# Tuning a helical minibinder against a GIY-YIG domain

An arginine on a target helix gives this site its character: its charged tip lies among a threonine, a glutamate and an asparagine, all offering hydrogen bonds. Two more arginines project from another helix, and a loop carries a lysine. The target is a GIY-YIG domain-containing protein from the Bacteroidota/Chlorobiota group, and the design is a 93-residue minibinder. All structures and binding effects described here are computed, and none has been measured.

Target sequence: MHFVYILFSEKYNRHYTGLTSNLDQRLHEHNSGQNKSTKPYKPWKIIHFESFTTRLEARQKEIYFKSGIGREKIKEFHNIKLKDY

Starting design: SILMLMFDKPFEEIEAIAKENGVDASRVQNKLDDLESEPTDKESIESLYKEVLKLIDDAPSFSPEVKERIKKVTFKFYLLALIKNAIEELLNQ

Backbone model:
Amino acid sequence: MHFVYILFSEKYNRHYTGLTSNLDQRLHEHNSGQNKSTKPYKPWKIIHFESFTTRLEARQKEIYFKSGIGREKIKEFHNIKLKDY
Amino acid sequence: SILMLMFDKPFEEIEAIAKENGVDASRVQNKLDDLESEPTDKESIESLYKEVLKLIDDAPSFSPEVKERIKKVTFKFYLLALIKNAIEELLNQ
């Protein structure tokens, strides 16, 4: 099972999109500073993820979320999460 | 695309090596996913490749044979990342 996930840094108001087969471990790696792109903006939380049976499908969806249209979709996920208690 | 399919093969090889040996390669695989998707130049590709090599060398559960096998596959992944970057540079002119 392959996951495309979206992180949010509340402190810095930033998003990050990635691919993994282990969401919990990957979130820990980001929050431990093991990725240069996400290290300056710790801490992170997962605000969205989608599962795929193939890596190719997951990679295609990751590319979508990194596009201009995909970034607009991410704003919808962020707004939904902000409404939670 | 054909390039995205070419990255899947070495990625699947690493999964198979890990399963055969009862080891967890997810940290290596996470960094390889970054190597495919994040760098925008040759220098960044080399830096991420060296980080993958260090992860492999430092993995306490990997036998020397497993380290060698995963490194050979990682080199294929690195070459594909370089090819992808060169194509993208040519298309940007």
């Amino acid at each position: 099972m392959h996951f495309v996930y979206i992180l949010f840094s509340e402190k810095y108001n930033r998003h990050y999109t990635g691919l993994t087969s282990n969401l919990d471990q990957r979130l820990h790696e980001h929050n431990s500073g093991q990725n240069k792109s996400t290290k300056p903006y710790k801490p992170w939380k997962i605000i969205h993820f989608e599962s795929f049976t193939t890596r190719l499908e997951a990679r295609q969806k990751e590319i979508y979320f990194k596009s201009g249209i995909g970034r607009e979709k991410i704003k919808e996920f962020h707004n939904i999460k902000l409404k939670d208690y | 695309s054909i390039l995205m399919l070419m990255f899947d093969k070495p990625f699947e090889e690493i999964e198979a090596i890990a399963k055969e040996n009862g080891v967890d390669a997810s940290r290596v695989q996470n960094k390889l996913d970054d190597l495919e998707s994040e760098p925008t130049d040759k220098e960044s590709i080399e830096s991420l490749y060296k980080e993958v090599l260090k992860l492999i060398d430092d993995a306490p559960s990997f036998s020397p044979e497993v380290k060698e096998r995963i490194k050979k596959v990682t080199f294929k992944f690195y070459l594909l990342a370089l090819i992808k970057n060169a194509i993208e540079e040519l298309l940007n002119q």

Binder helix 1 initially lies against the target helix bearing R55 and R59. Helix 2 crosses the area around target R26, and helix 3 reaches target K36. Each variant is made from the best design so far, the parent, and compared with it.

## F11V and N30E

Predicted affinity falls with this pair, and the starting design stays. In the parent, binder F11 rests against target R55, while binder N30 hydrogen-bonds to target T20 and E29 and leans on R26. The variant cannot be placed reliably. A smaller side chain at 11 or an acid beside target E29 could each be responsible.

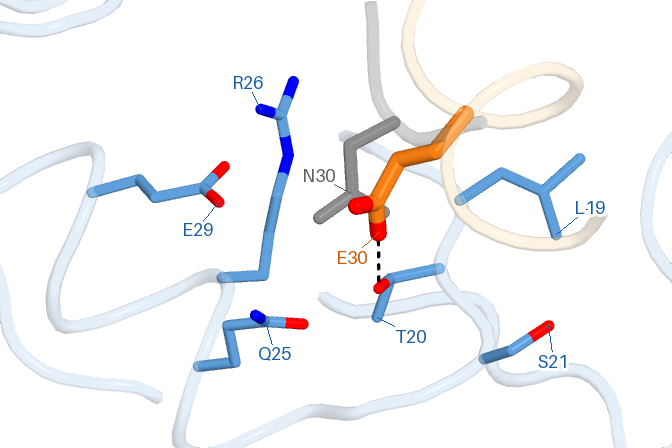
N30E near target T20, R26 and E29, with the old side chain gray, the new one orange and target residues blue. These views use one predicted model apiece and draw its polar contacts as dashes; the discussion ignores those that don't recur across predictions.

## M4V and F7M

This variant is superior by the score and becomes the parent. Binder M4 had covered target L56, R59, Q60 and I63, and F7 had grazed R55; neither replacement keeps a steady contact. The binder shifts, so that its D8 gains a salt bridge to target R59 and its S26 a hydrogen bond to target N22, while its D33 leaves L19 and R59. The new seating may outweigh the lost packing, but neither substitution can be credited alone.

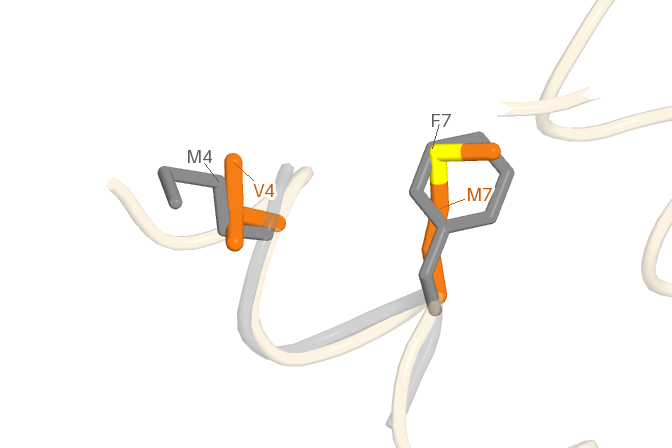
M4V and F7M, with the old binder laid onto the new pose.

## N30E

On its own, N30E is expected to give a much weaker binder, and it is dropped. No dependable pose emerges, so the explanation has to come from the parent. The asparagine amide can donate a hydrogen bond to target E29, whereas glutamate normally cannot and would bring two negative charges together.

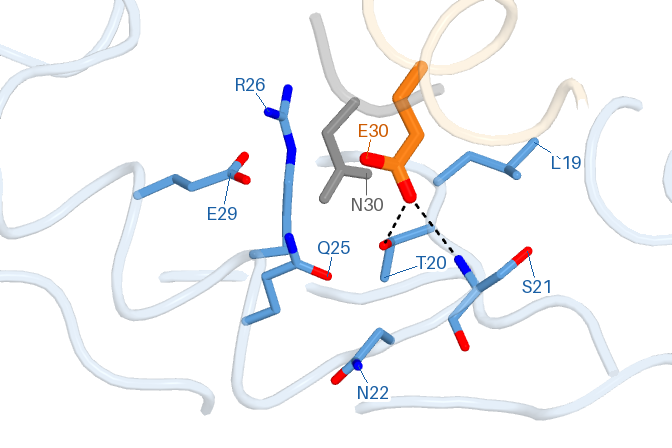
N30E among target residues including T20, R26 and E29.

## S44E

Predicted affinity rises sharply with S44E, which is carried forward. Serine at this helix 3 position had no lasting contact, but the longer glutamate forms a salt bridge with target K36. Binder E38 also trades a hydrogen bond to the K36 backbone for bonds to target S37, including its backbone. The added charge pair probably helps secure this loop against the binder.

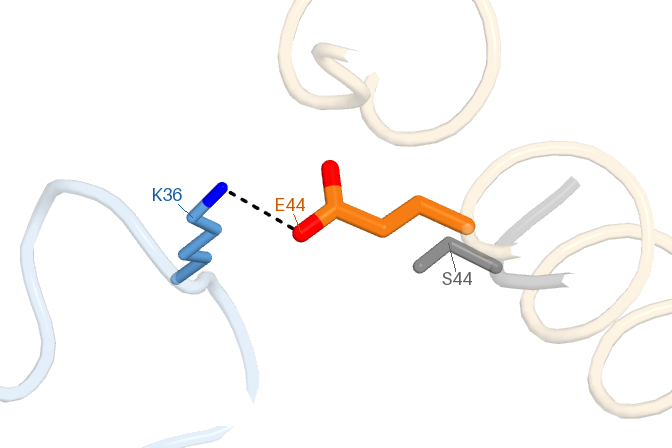
S44E and target K36.

## V4I

Predicted affinity is essentially unchanged by V4I, so valine stays. In the current parent, binder V4 lies against target R59, and isoleucine does the same. Its extra carbon finds no new partner.

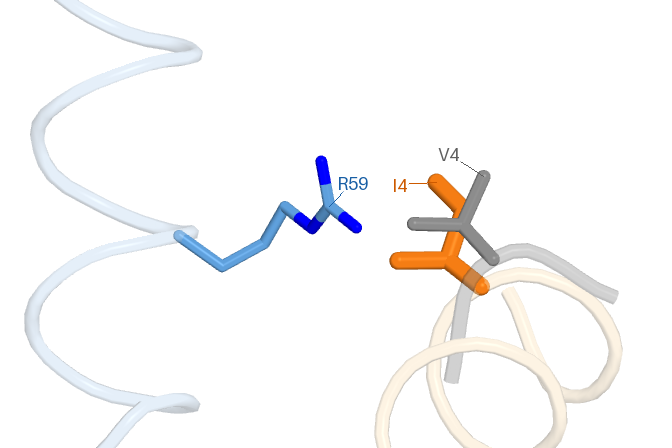
V4I beside target R59.

## N30Y

The N30Y variant is far inferior by the score and is set aside. It has no trustworthy bound model. Tyrosine adds no charge, so repulsion cannot be the whole story at position 30. More likely, the space among target T20, R26 and E29 suits a short amide, whose hydrogen bonds neither a long acid nor a bulky ring can reproduce.

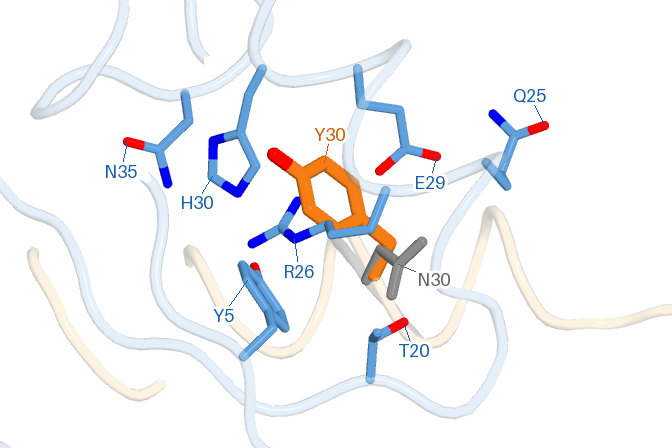
N30Y laid onto the earlier design's pose, near target T20, R26, E29 and H30.

## D34S

With D34S, predicted affinity falls steeply, and the parent stands. Binder D34, one turn along helix 2 from N30, makes a salt bridge to target R26 and a hydrogen bond to N35. The variant's placement is uncertain, but serine is shorter and neutral, so losing the charge pair is a likely cause.

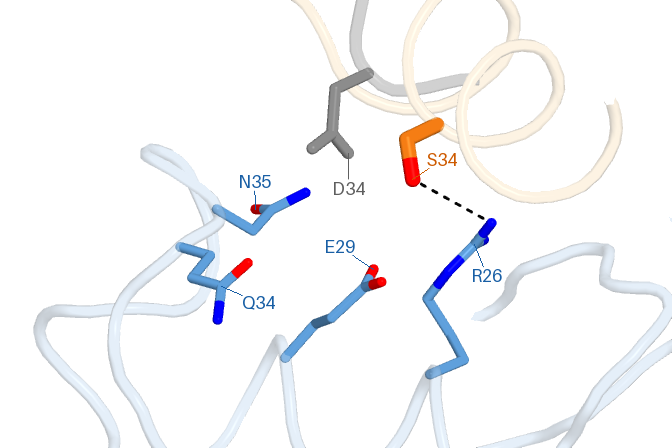
D34S with target R26, E29, Q34 and N35.

## F11W and E38Y

These two aromatic substitutions are expected to make a far weaker binder, and neither is kept. Binder W11 still meets target R55 and adds contact with H2. Binder Y38 lies along the target loop and bonds to the K36 backbone, but gives up the glutamate's hydrogen bonds to N35 and S37. Extra packing seems a poor exchange for those bonds, although the tryptophan may carry a cost too.

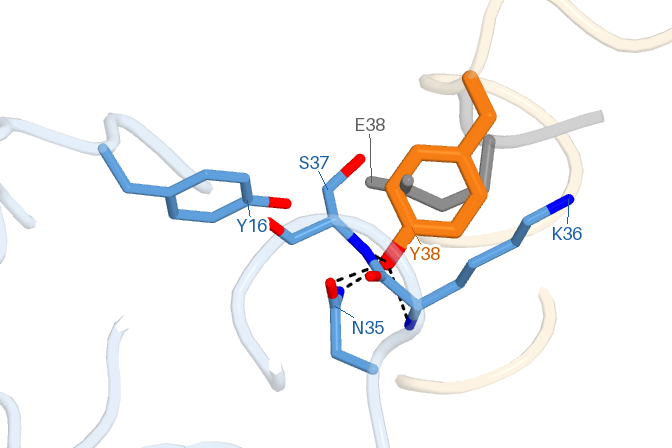
E38Y with target Y16, N35, K36 and S37.

## E15N

By the score, E15N is inferior, and glutamate is retained. Binder E15 only brushes target H2, and asparagine makes no steady contact. Elsewhere, binder D8 loses its salt bridge to R59 and E38 its bond to the target S37 backbone, while new contacts form with target L56 and Q34. These mixed changes do not clearly explain the result.

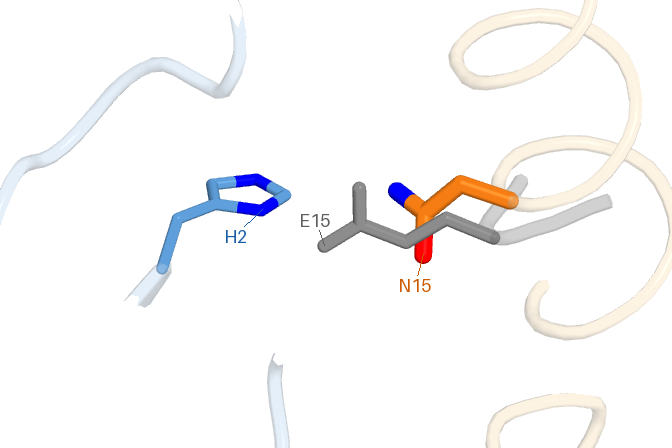
E15N and target H2.

## E12S and E36P

Predicted affinity falls a long way, and the pair is discarded. Binder E12 had only a glancing contact with target R55, but E36 had a salt bridge to R59, which proline cannot make. Proline also lacks a backbone NH and may distort helix 2. Binder D33 picks up R59, while E38 loses its bonds to target S37. Position 36 is the likelier cause, though it is not isolated here.

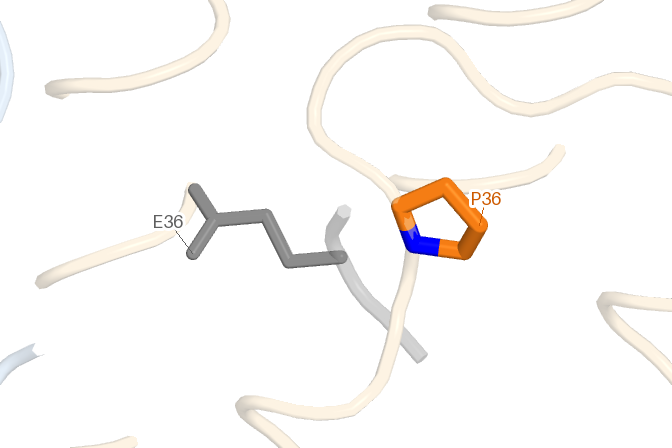
E36P, with the old binder laid onto the new pose.

## F11Y and R27K

This conservative pair is expected to give a weaker binder, so the parent is unchanged. Binder Y11 sits against target R55 as phenylalanine did, and K27 keeps the arginine's contact with target Q25. Binder E12 even gains packing with R55. The contacts offer no clear reason for the decline.

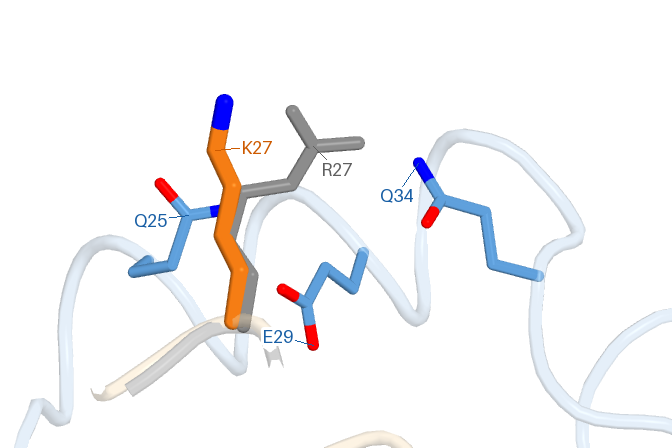
R27K near target Q25, E29 and Q34.

## D8E and D34H

The variant is much inferior by the score and goes no further. Binder D8 had bridged both target R55 and R59, whereas E8 holds only R55. Binder H34 touches target R26 and bonds to T20, but loses the aspartate's salt bridge and its bond to N35. The pose shifts, and binder N30 loses its bond to target E29. As with D34S, a missing charge opposite R26 is a plausible cause, here mixed with the change at 8.

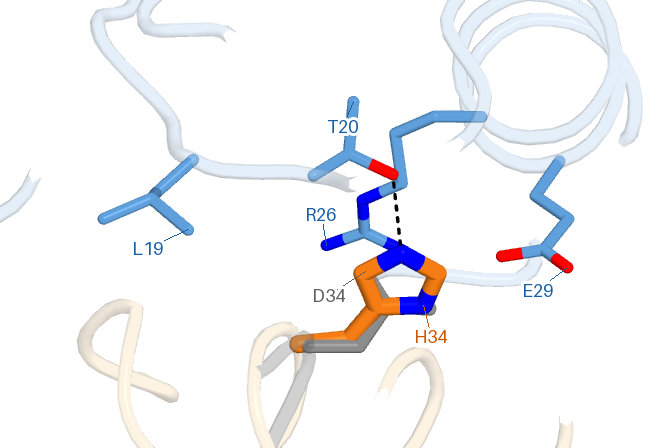
D34H near target L19, T20, R26 and E29, with the old binder laid onto the new pose.

## E38K

A large fall in predicted affinity follows E38K, which is not adopted. Binder E38 fits against target N35 and S37, hydrogen-bonding to both and to the S37 backbone. Lysine keeps only a faint contact with S37. This loop appears to want a hydrogen-bond acceptor, and a positive charge may also be unwelcome near target K36.

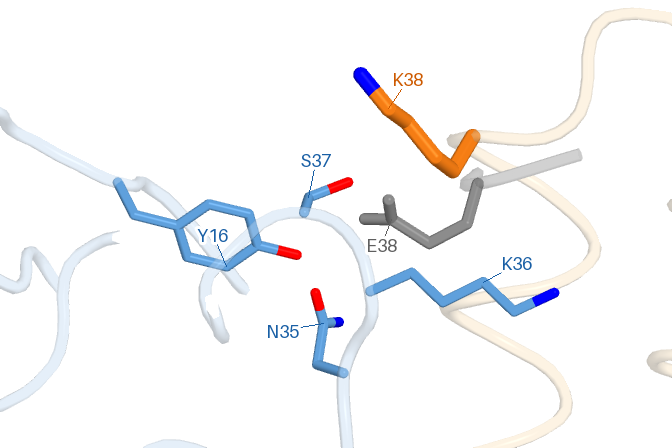
E38K with target Y16, N35, K36 and S37.

## F11L and R27K

Together these are inferior by the score, and the parent is kept. Binder L11 and K27 preserve the contacts with target R55 and Q25, respectively, while target R59 changes its salt-bridge partner from binder E36 to D33. Both variants containing R27K fare worse, but both also replace F11, so either position could account for it.

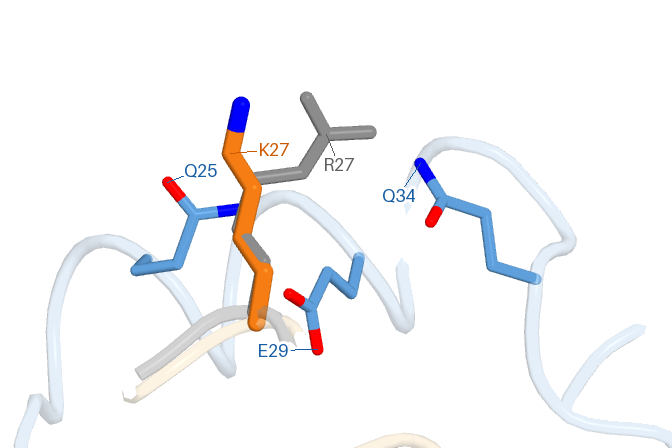
R27K alongside target Q25, E29 and Q34.

## N30E in the S44E background

Predicted affinity again falls heavily with N30E, and asparagine stays. Once more there is no reliable pose. The salt bridge added on helix 3 apparently cannot compensate for disturbing the amide's fit with target T20 and E29.

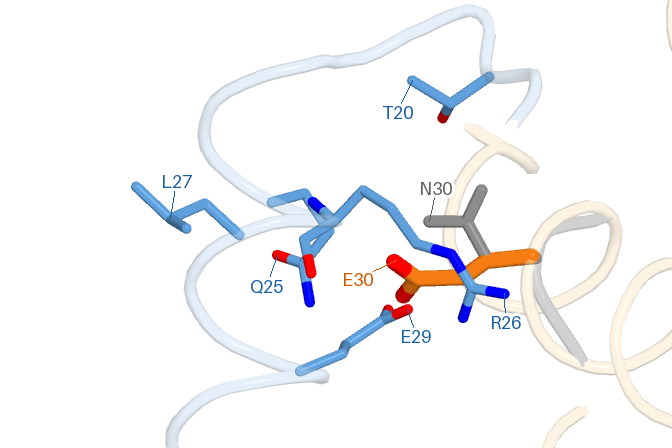
N30E laid onto the earlier design's pose, near target T20, R26 and E29.

## D34E and E36S

This variant is expected to be a much weaker binder and is rejected. Yet binder E34 keeps the links to target R26 and N35, and S36 still hydrogen-bonds to target R59, with binder D33 supplying a salt bridge. Binder E38 gains a bond to target Y16 and loses one to the S37 backbone. The longer acid at 34 or the missing charge at 36 may matter, but the contacts hardly explain so large a loss.

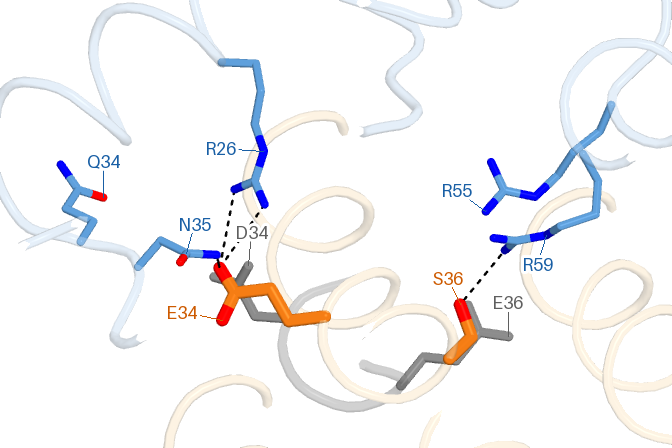
D34E and E36S with target R26, N35, R55 and R59.

## Q29E and S37H

Predicted affinity rises, and both substitutions pass into the parent. Binder Q29 had scarcely reached target S21, whereas the new glutamate hydrogen-bonds to it. Binder S37 had no steady partner, and histidine lightly touches target R59, E62 and K66. Binder D8 also gains packing against R59. The bond to S21 is the clearest new interaction, but the two contributions cannot be separated.

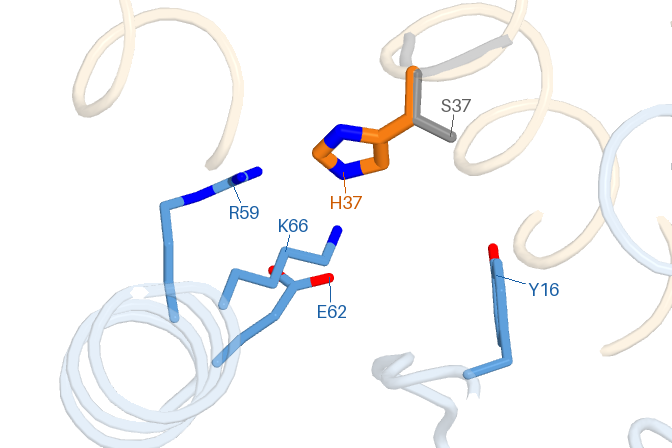
S37H near target Y16, R59, E62 and K66.

## H37D and E44S

This pair is far inferior by the score, so the parent keeps H37 and E44. Aspartate at 37 brings a negative charge close to target E62. Serine at 44 removes the salt bridge to target K36, and binder E38 loses its bonds to target S37. That undoes the gains seen with S44E alone and probably explains much of the fall, with repulsion at 37 perhaps adding to it.

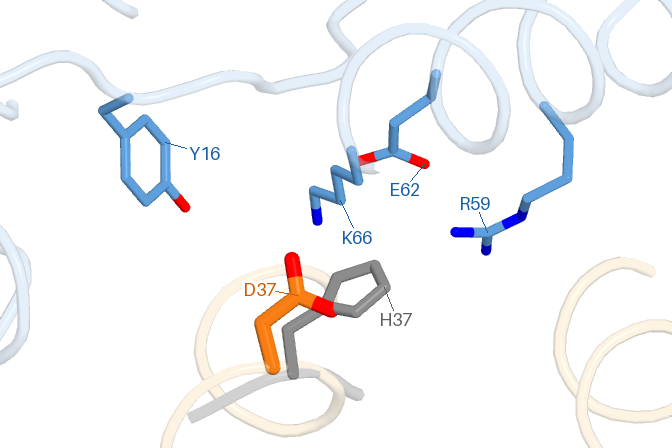
H37D near target Y16, R59, E62 and K66.

## The design with M4V, F7M, Q29E, S37H and S44E

The best design carries these five substitutions. It is far superior to the start by the score, and its interface is predicted with confidence.

Final sequence: SILVLMMDKPFEEIEAIAKENGVDASRVENKLDDLEHEPTDKEEIESLYKEVLKLIDDAPSFSPEVKERIKKVTFKFYLLALIKNAIEELLNQ

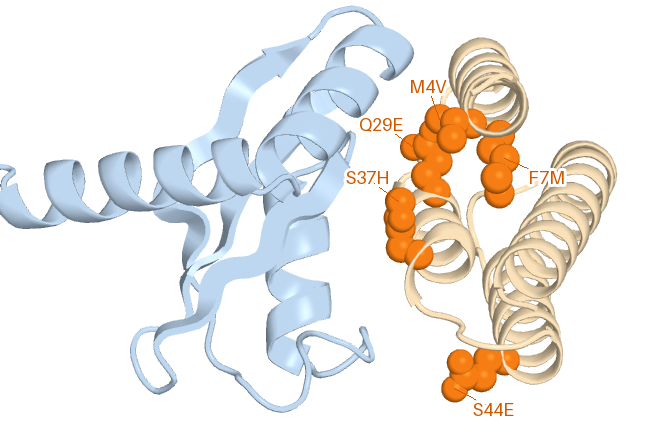
The final complex, with the target pale blue, the binder pale orange and side chains that differ from the start as orange spheres.

## What this target wants

The predictions favor a precise polar fit around target R26. Binder position 30 does best as a short amide bonding to target T20 and E29, and position 34 as an aspartate pairing with R26 and N35. At the target loop, they favor glutamate at binder 38 for hydrogen bonds to N35 and S37, and glutamate at 44 for a salt bridge to K36. Single substitutions support all four choices.

Evidence elsewhere comes mostly from paired substitutions and is less certain. It favors keeping binder D8 and E36 opposite the target's R55 and R59 patch, along with binder F11 and R27, and adding glutamate at 29 with histidine at 37. Binder position 4 accepts valine or isoleucine about equally.

The predictions argue against a long acid or large ring at binder 30, loss of the charge at 34 or 44, and lysine at 38. More tentatively, they discourage proline at 36, tyrosine at 38 and an acid at 37, where target E62 interrupts an otherwise basic patch.